# Fitting a minibinder to a Mor activator domain protein

A surface that mixes glutamines and acidic groups with exposed leucine and valine poses a double problem. A binder has to cover the nonpolar side chains while compensating any polar group that it takes away from water. The site considered here, on a Mor transcription activator domain-containing protein from Desulfobacter, spreads this mixture across helices and loops. All structures and outcomes below are computational predictions, and none comes from an assay.

Target sequence: MGHQHKCQDAKKHPGAQLNQALSQPIVQASSNDILTCASAHRLAKAHDCLPKQIGIQADLLELRIAQCQLGLFGYAPGKKKINPDAGITPELKNRIFDAQSDGKIDCKTCWKIATEFKISRINMGSVCERLEIRIKPCQLGVF

Starting minibinder, 64 residues: GREDVVREARAFLQRQPGRRVSVNDLAAAIRRLMREHGVRDRLRSILREMFSYAAANRIELVDT

A model of the two together, with the target as the first chain:
Amino acid sequence: MGHQHKCQDAKKHPGAQLNQALSQPIVQASSNDILTCASAHRLAKAHDCLPKQIGIQADLLELRIAQCQLGLFGYAPGKKKINPDAGITPELKNRIFDAQSDGKIDCKTCWKIATEFKISRINMGSVCERLEIRIKPCQLGVF
Amino acid sequence: GREDVVREARAFLQRQPGRRVSVNDLAAAIRRLMREHGVRDRLRSILREMFSYAAANRIELVDT
């Protein structure tokens, strides 16, 4: 059971409007109405804005975010990309449990932990899946 | 179909005073045209064409 995609149409963000400076780069970086997670974060950094703002703009442009860097959503055919055999050291497990609250850990913290332990983001997402720790919220607002 | 939306969106851009158009007004016009012509997807595709068209015709896109 994967994460549910929460963004469905432009009316989900009442009062939000397209930003001209972001609209063109987002449209150019997308293909087949898909903007990858990596591209969205690259755009946020390039335009010195929060990843959430790219997520809002993508939603207003009726784009789907795909290829979650933690492997949780947006892989063909609508599947996760996780390794069910991802290794879990006691140190990694302790770090995750120290960071989680009520069985949840946010996406940004997962990236930080992945960097600290020198593991891929996919492996980090895979470890959380094996530990039954939910990753929420997505930095882009997808989940 | 889609070609009707593209043709009418280009006309919308060309008639904007001062050769300036709000990106939000453009998106709203495209959505209205898509509704009128029964085109239900591809907002990004038509926007992409209009961004290219505006640049080629020196029409400035603005926030408001």
């Amino acid at each position: 059971m994967g994460h549910q995609h929460k963004c469905q149409d432009a009316k989900k963000h009442p009062g939000a409007q397209l930003n001209q400076a972001l609209s063109q780069p987002i449209v150019q970086a997308s293909s087949n109405d898909i903007l990858t997670c990596a591209s969205a974060h690259r755009l946020a950094k390039a335009h010195d804005c929060l990843p959430k703002q790219i997520g809002i703009q993508a939603d207003l442009l009726e784009l789907r975010i795909a290829q979650c860097q933690l492997g949780l959503f947006g892989y063909a055919p609508g599947k996760k990309k996780i390794n069910p055999d991802a290794g879990i050291t006691p140190e990694l497990k302790n770090r995750i449990f120290d960071a989680q609250s009520d069985g949840k850990i946010d996406c940004k913290t997962c990236w930080k932990i992945a960097t600290e332990f020198k593991i891929s983001r996919i492996n980090m997402g895979s470890v959380c899946e094996r530990l039954e720790i939910r990753i929420k919220p997505c930095q882009l607002g997808v989940f | 179909g889609r070609e009707d939306v593209v043709r009418e969106a280009r006309a919308f851009l060309q008639r904007q005073p001062g050769r300036r158009v709000s990106v939000n007004d453009l998106a709203a016009a495209i959505r209205r045209l898509m509704r009128e012509h029964g085109v239900r997807d591809r907002l990004r595709s038509i926007l992409r064409e209009m961004f290219s068209y505006a640049a080629a015709n020196r029409i400035e896109l603005v926030d408001t």

At the start, the binder's second helix meets target Q17, L18 and Q20 and also reaches target L60 and E62. Its third helix lies against the target helix bearing S23, Q24 and V27, and against target L61 to L63. Each candidate makes one substitution in the reference, the best design so far, and is compared with it.

## T64N

T64N, at the binder's C-terminus, is predicted to be helpful and enters the reference. Threonine has no lasting contact with the target, whereas asparagine rests against target Q17. Its amide extends a little farther from the backbone, which may be enough to reach this polar loop residue.

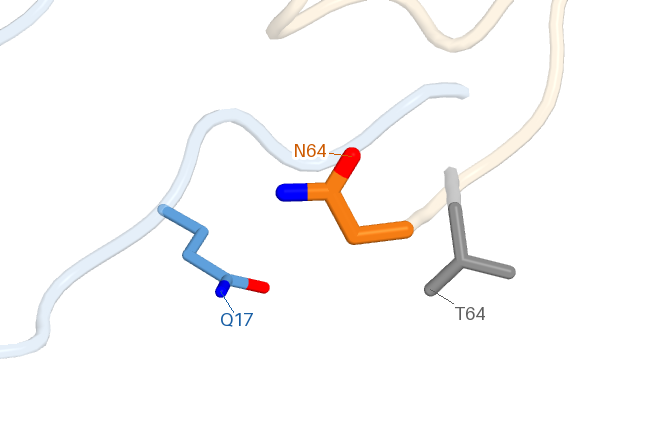
T64N beside target Q17, with the old side chain in gray, the new one in orange and the target in blue. Throughout, dashed lines are the polar contacts of just the one model drawn; a bond that most other predictions lack is treated as absent in the text.

## N24W

With N24W in the binder's second helix, the modelled interface deteriorates sharply. Asparagine fits against target Q17 and L18 and hydrogen-bonds to the L18 backbone. The tryptophan candidate cannot be placed reliably, so its contacts are unknown. A bulky indole probably cannot reproduce the close fit of a small amide, and N24 stays.

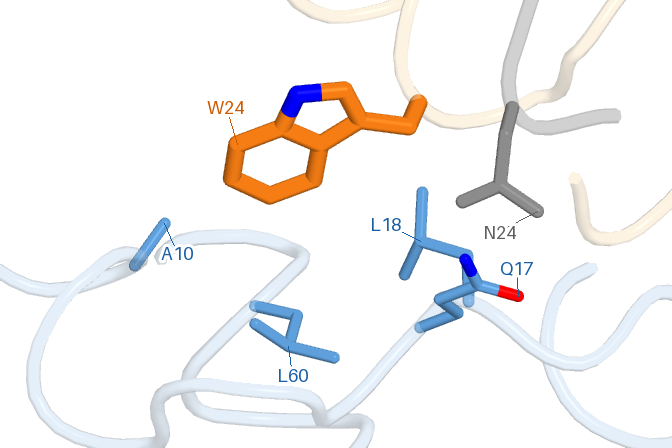
N24W with target A10, Q17, L18 and L60.

## L43F

The candidate carrying L43F, in the third helix, ranks lower and is set aside. Both side chains contact target L61 and E62, and binder N64 even gains a hydrogen bond to target Q17. The contacts do not explain the decline, though a flat ring may fit less well than branched leucine.

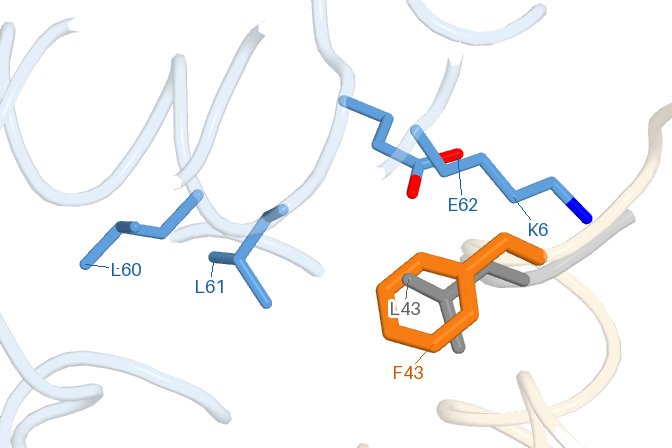
L43F among target K6, L60, L61 and E62.

## D41R

D41R, in the loop before the third helix, is computed to be favorable and is carried forward. Aspartate has no steady partner, while arginine brushes target D33. Binder R44 meanwhile trades its salt bridge with D33 for a hydrogen bond to the backbone of target V27. With so little direct contact, the benefit plausibly comes from replacing a negative charge with a positive one near an acidic residue.

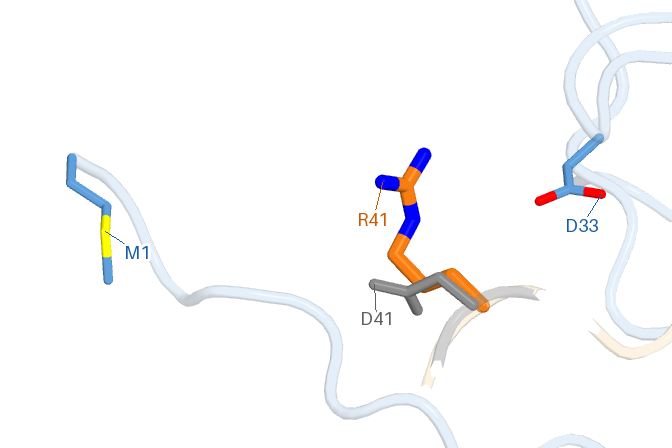
D41R with target M1 and D33.

## V23L

With V23L in the second helix, the binder is predicted to bind much more weakly, so valine stays. Either residue lies against target L18 and Q20, and the contacts alone do not account for so large a loss. Valine branches at its beta carbon and leucine one carbon farther out, so the position of the bulk may matter.

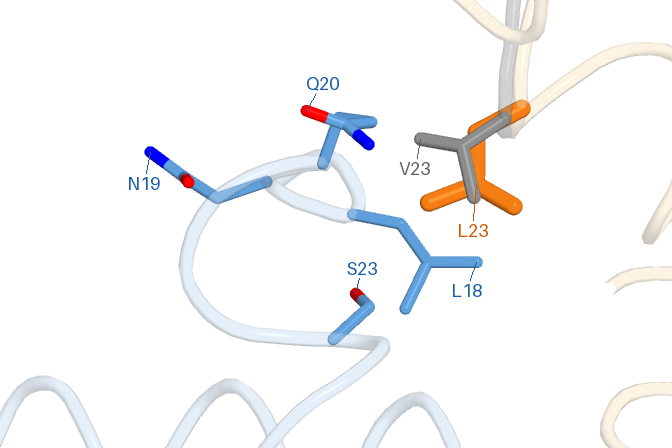
V23L beside target L18, N19, Q20 and S23.

## V23I

V23I is predicted to be harmless, ranking about level with the reference, which keeps valine. Isoleucine preserves the contacts with target L18 and Q20. It has the same atoms as leucine but shares valine's beta branch, which suggests that shape matters more here than an extra carbon.

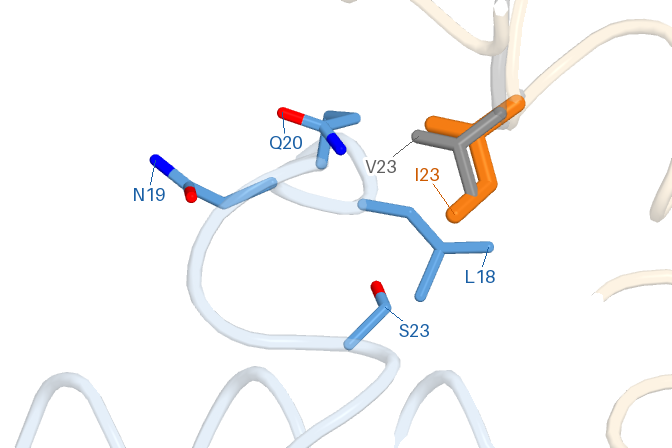
V23I beside target L18, N19, Q20 and S23.

## V62N

The modelled interface deteriorates with V62N, in the binder's second strand, and the substitution is dropped. Old and new side chains only graze target Q20, but binder N64 loses contact with target Q17. Valine suits a strand better than asparagine does, so the change may unsettle the neighboring tail.

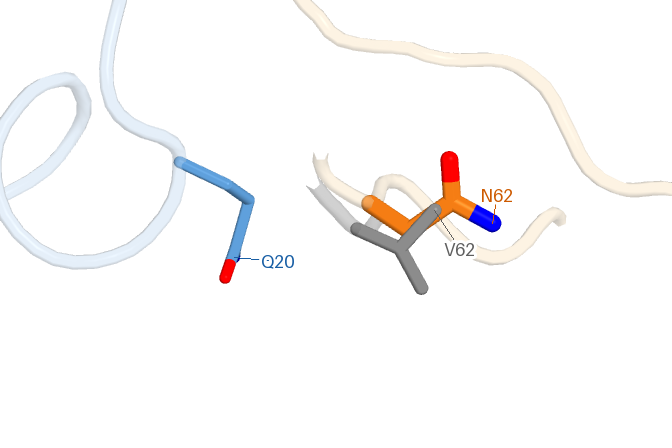
V62N near target Q20.

## L61H

On the same binder strand, L61H is computed to be unfavorable and is not kept. Histidine engages target Q20 more fully than leucine does, yet binder D63 no longer nestles against Q20 and binder N64 leaves target Q17. A closer contact at one position apparently comes at its neighbors' expense.

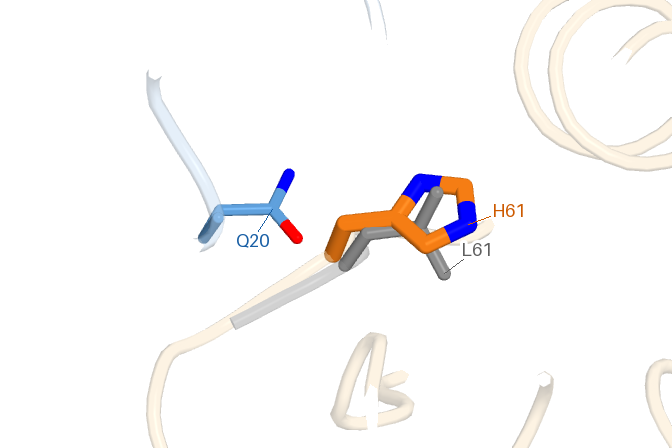
Binder substitution L61H near target Q20.

## F51L

F51L, in the third helix, ranks far lower than the reference. Phenylalanine spans target S23, Q24 and V27, whereas the leucine candidate has no dependable bound arrangement. Leucine is also hydrophobic, so the likely missing feature is the broad ring face laid along the target helix. F51 remains.

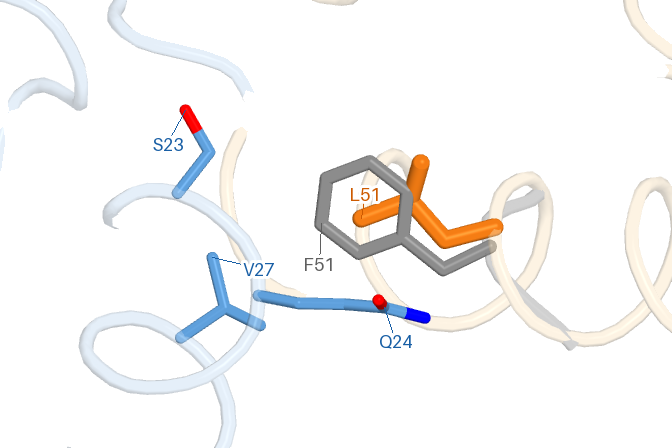
F51L, overlaid on the earlier design's pose, with target S23, Q24 and V27.

## R44L

R44L, near the start of the third helix, is predicted to be harmful, leaving the reference unchanged. Arginine contacts target V27, S30 and L63, with hydrogen bonds to the V27 and S30 backbones and to the S30 side chain. Leucine touches target V27, D33, L61 and L63, but its side chain cannot hydrogen-bond. Binder R42 gains contact with target D33 and binder R48 bonds to target S30, apparently without making up the loss.

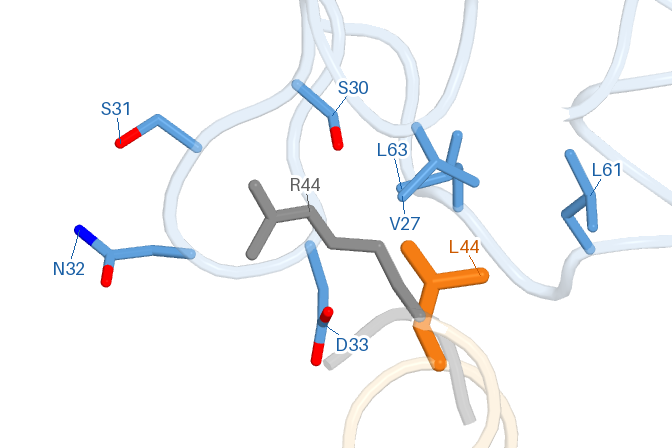
R44L amid target residues including V27, S30, D33, L61 and L63.

## L43N

The L43N candidate is predicted to bind far more weakly and is discarded. Leucine sits against target L61 and E62, but with asparagine the binder's placement becomes uncertain. The two residues are similar in size, which points to polarity: an amide is costly to remove from water and makes a poor partner for a target leucine.

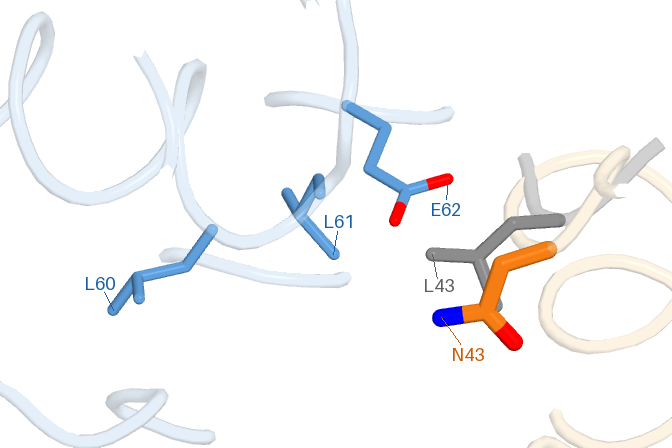
L43N with target L60, L61 and E62.

## F51Q

F51Q is computed to be strongly unfavorable, so phenylalanine again stays. Glutamine keeps contact with target Q24 but gives up S23 and V27. In the tail, binder D63 and N64 lose their close fit to target Q20 and Q17, respectively. Together with F51L, this suggests that neither a flexible amide nor a smaller hydrocarbon can stand in for the ring.

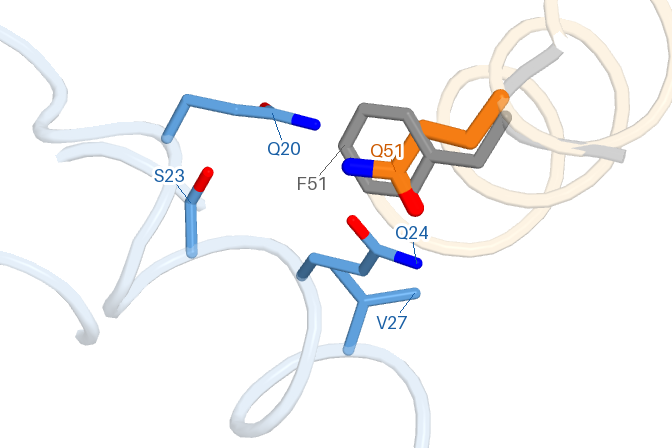
F51Q with target Q20, S23, Q24 and V27.

## R44A

With R44A the modelled interface improves, and this candidate becomes the reference. Alanine gives up arginine's hydrogen bonds but still touches target L63, and its backbone now bonds to the backbone of target L61. Binder R42 also settles against target D33 and E62, bonding to the E62 backbone. A small residue may permit a closer approach, whereas leucine removes arginine's polar group while remaining bulky.

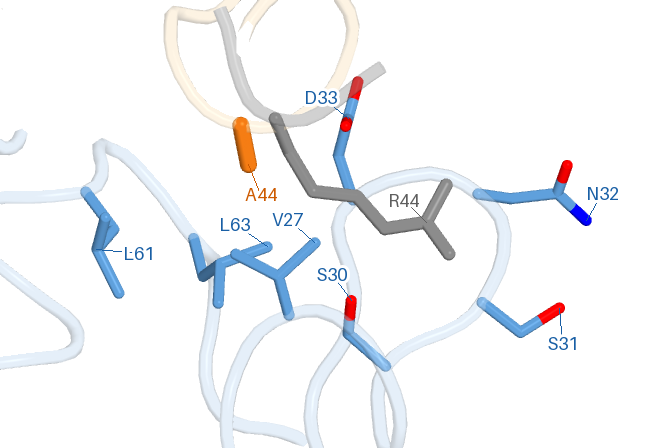
R44A amid target residues including V27, S30, D33, L61 and L63.

## R42K

The loop substitution R42K ranks about the same as the reference and is not adopted. Arginine contacts target D33, E62 and R64, while lysine only skims D33. Hydrogen bonds from binder positions 42, 43, 44 and 48 disappear, binder R41 comes near the like-charged target R64, and binder R48 gains contact with target Q28. These changes do not readily explain a neutral outcome, a reminder that a modelled bond need not contribute much.

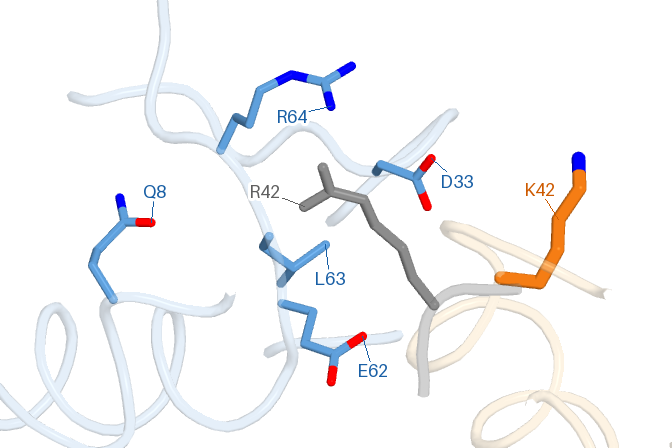
R42K with target Q8, D33, E62, L63 and R64.

## L43P

L43P is predicted to be harmful, and leucine is retained. Proline keeps contact with target E62 but loses target L61 and the backbone hydrogen bond to E62. Binder R42 leaves E62 and gains a backbone bond to target D33, while binder A44 loses its bond to target L61. Proline lacks a backbone NH and restricts the chain, which could disturb this whole junction.

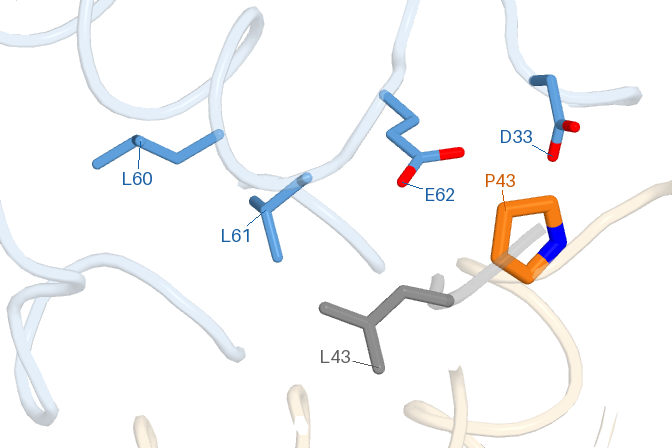
L43P with target D33, L60, L61 and E62.

## R42G

The R42G candidate is predicted to bind more tightly and takes over as the reference. In place of arginine's contacts with target D33, E62 and R64, glycine offers a backbone hydrogen bond to D33. Binder R48 gains contact with target Q28, and the backbone bonds from binder L43 and A44 vanish. Those neighboring changes also accompany R42K, so the advantage may lie in glycine's freedom to turn its backbone toward D33.

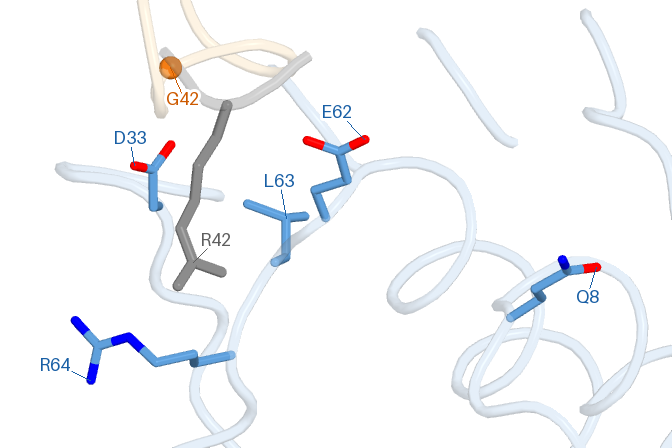
R42G with target Q8, D33, E62, L63 and R64.

## L43A

The modelled interface deteriorates severely with L43A, which is rejected. Leucine is seated against target L61 and E62, whereas alanine makes only glancing contact with them and with target D33. A methyl group probably leaves too much of this patch uncovered, even though the same side chain serves well next door at binder position 44.

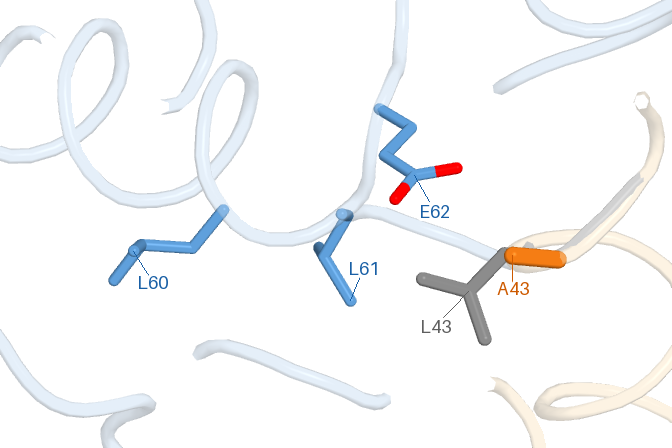
L43A with target L60, L61 and E62.

## N24L

N24L ranks far lower, and the reference keeps asparagine. Leucine scarcely reaches target Q17, and both the contact with target L18 and the hydrogen bond to its backbone are gone. Since a residue of similar size fares badly, as the much larger tryptophan does, the amide's hydrogen bond is the likeliest requirement.

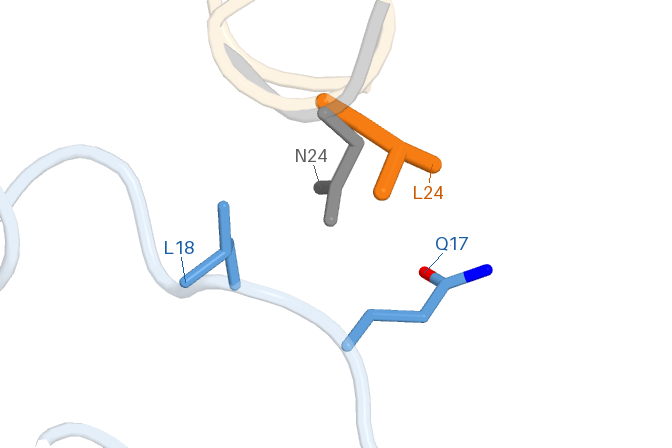
N24L beside target Q17 and L18.

## The design with T64N, D41R, R44A and R42G

The best design overall combines these four substitutions. It ranks far higher than the start, and its interface is predicted with confidence. In this model binder R41 forms a salt bridge with target D33, which also accepts the backbone hydrogen bond from binder G42.

Final sequence: GREDVVREARAFLQRQPGRRVSVNDLAAAIRRLMREHGVRRGLASILREMFSYAAANRIELVDN

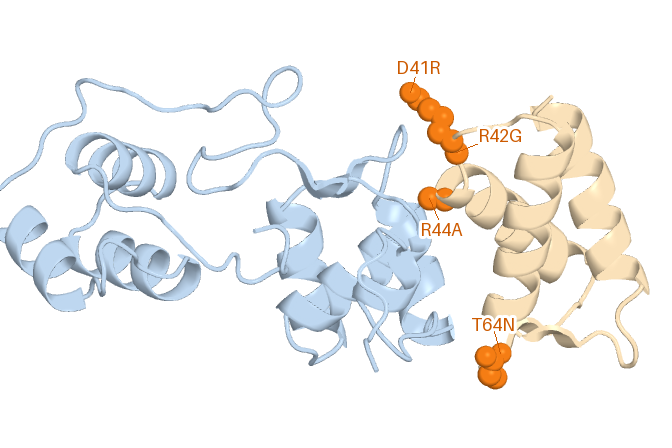
The whole final complex, with the target in pale blue, the binder in pale orange and side chains that differ from the start as orange spheres.

## What this target wants from a binder

The predictions favor an interface carried by binder positions 23, 24, 43 and 51. Position 23 suits beta-branched valine or isoleucine against target L18 and Q20, and position 24 suits asparagine, whose amide bonds to the target L18 backbone. Leucine is preferred at 43, against target L61 and E62, and phenylalanine at 51, across target S23, Q24 and V27. Binder R31, R48 and D63 add polar contacts, although no candidate tests their importance.

Around these anchors, the predictions favor a positive charge at binder position 41 near target D33, glycine at 42, alanine at 44 and asparagine at 64 beside target Q17.

They argue against leucine at binder positions 23 and 44, hydrophobic replacements at 24 and loss of the ring at 51. Position 43 fares worse with each alternative tried, whether small, polar, aromatic or proline. The polar substitutions tried at binder strand positions 61 and 62 are also disfavored, perhaps because that strand holds the tail in place.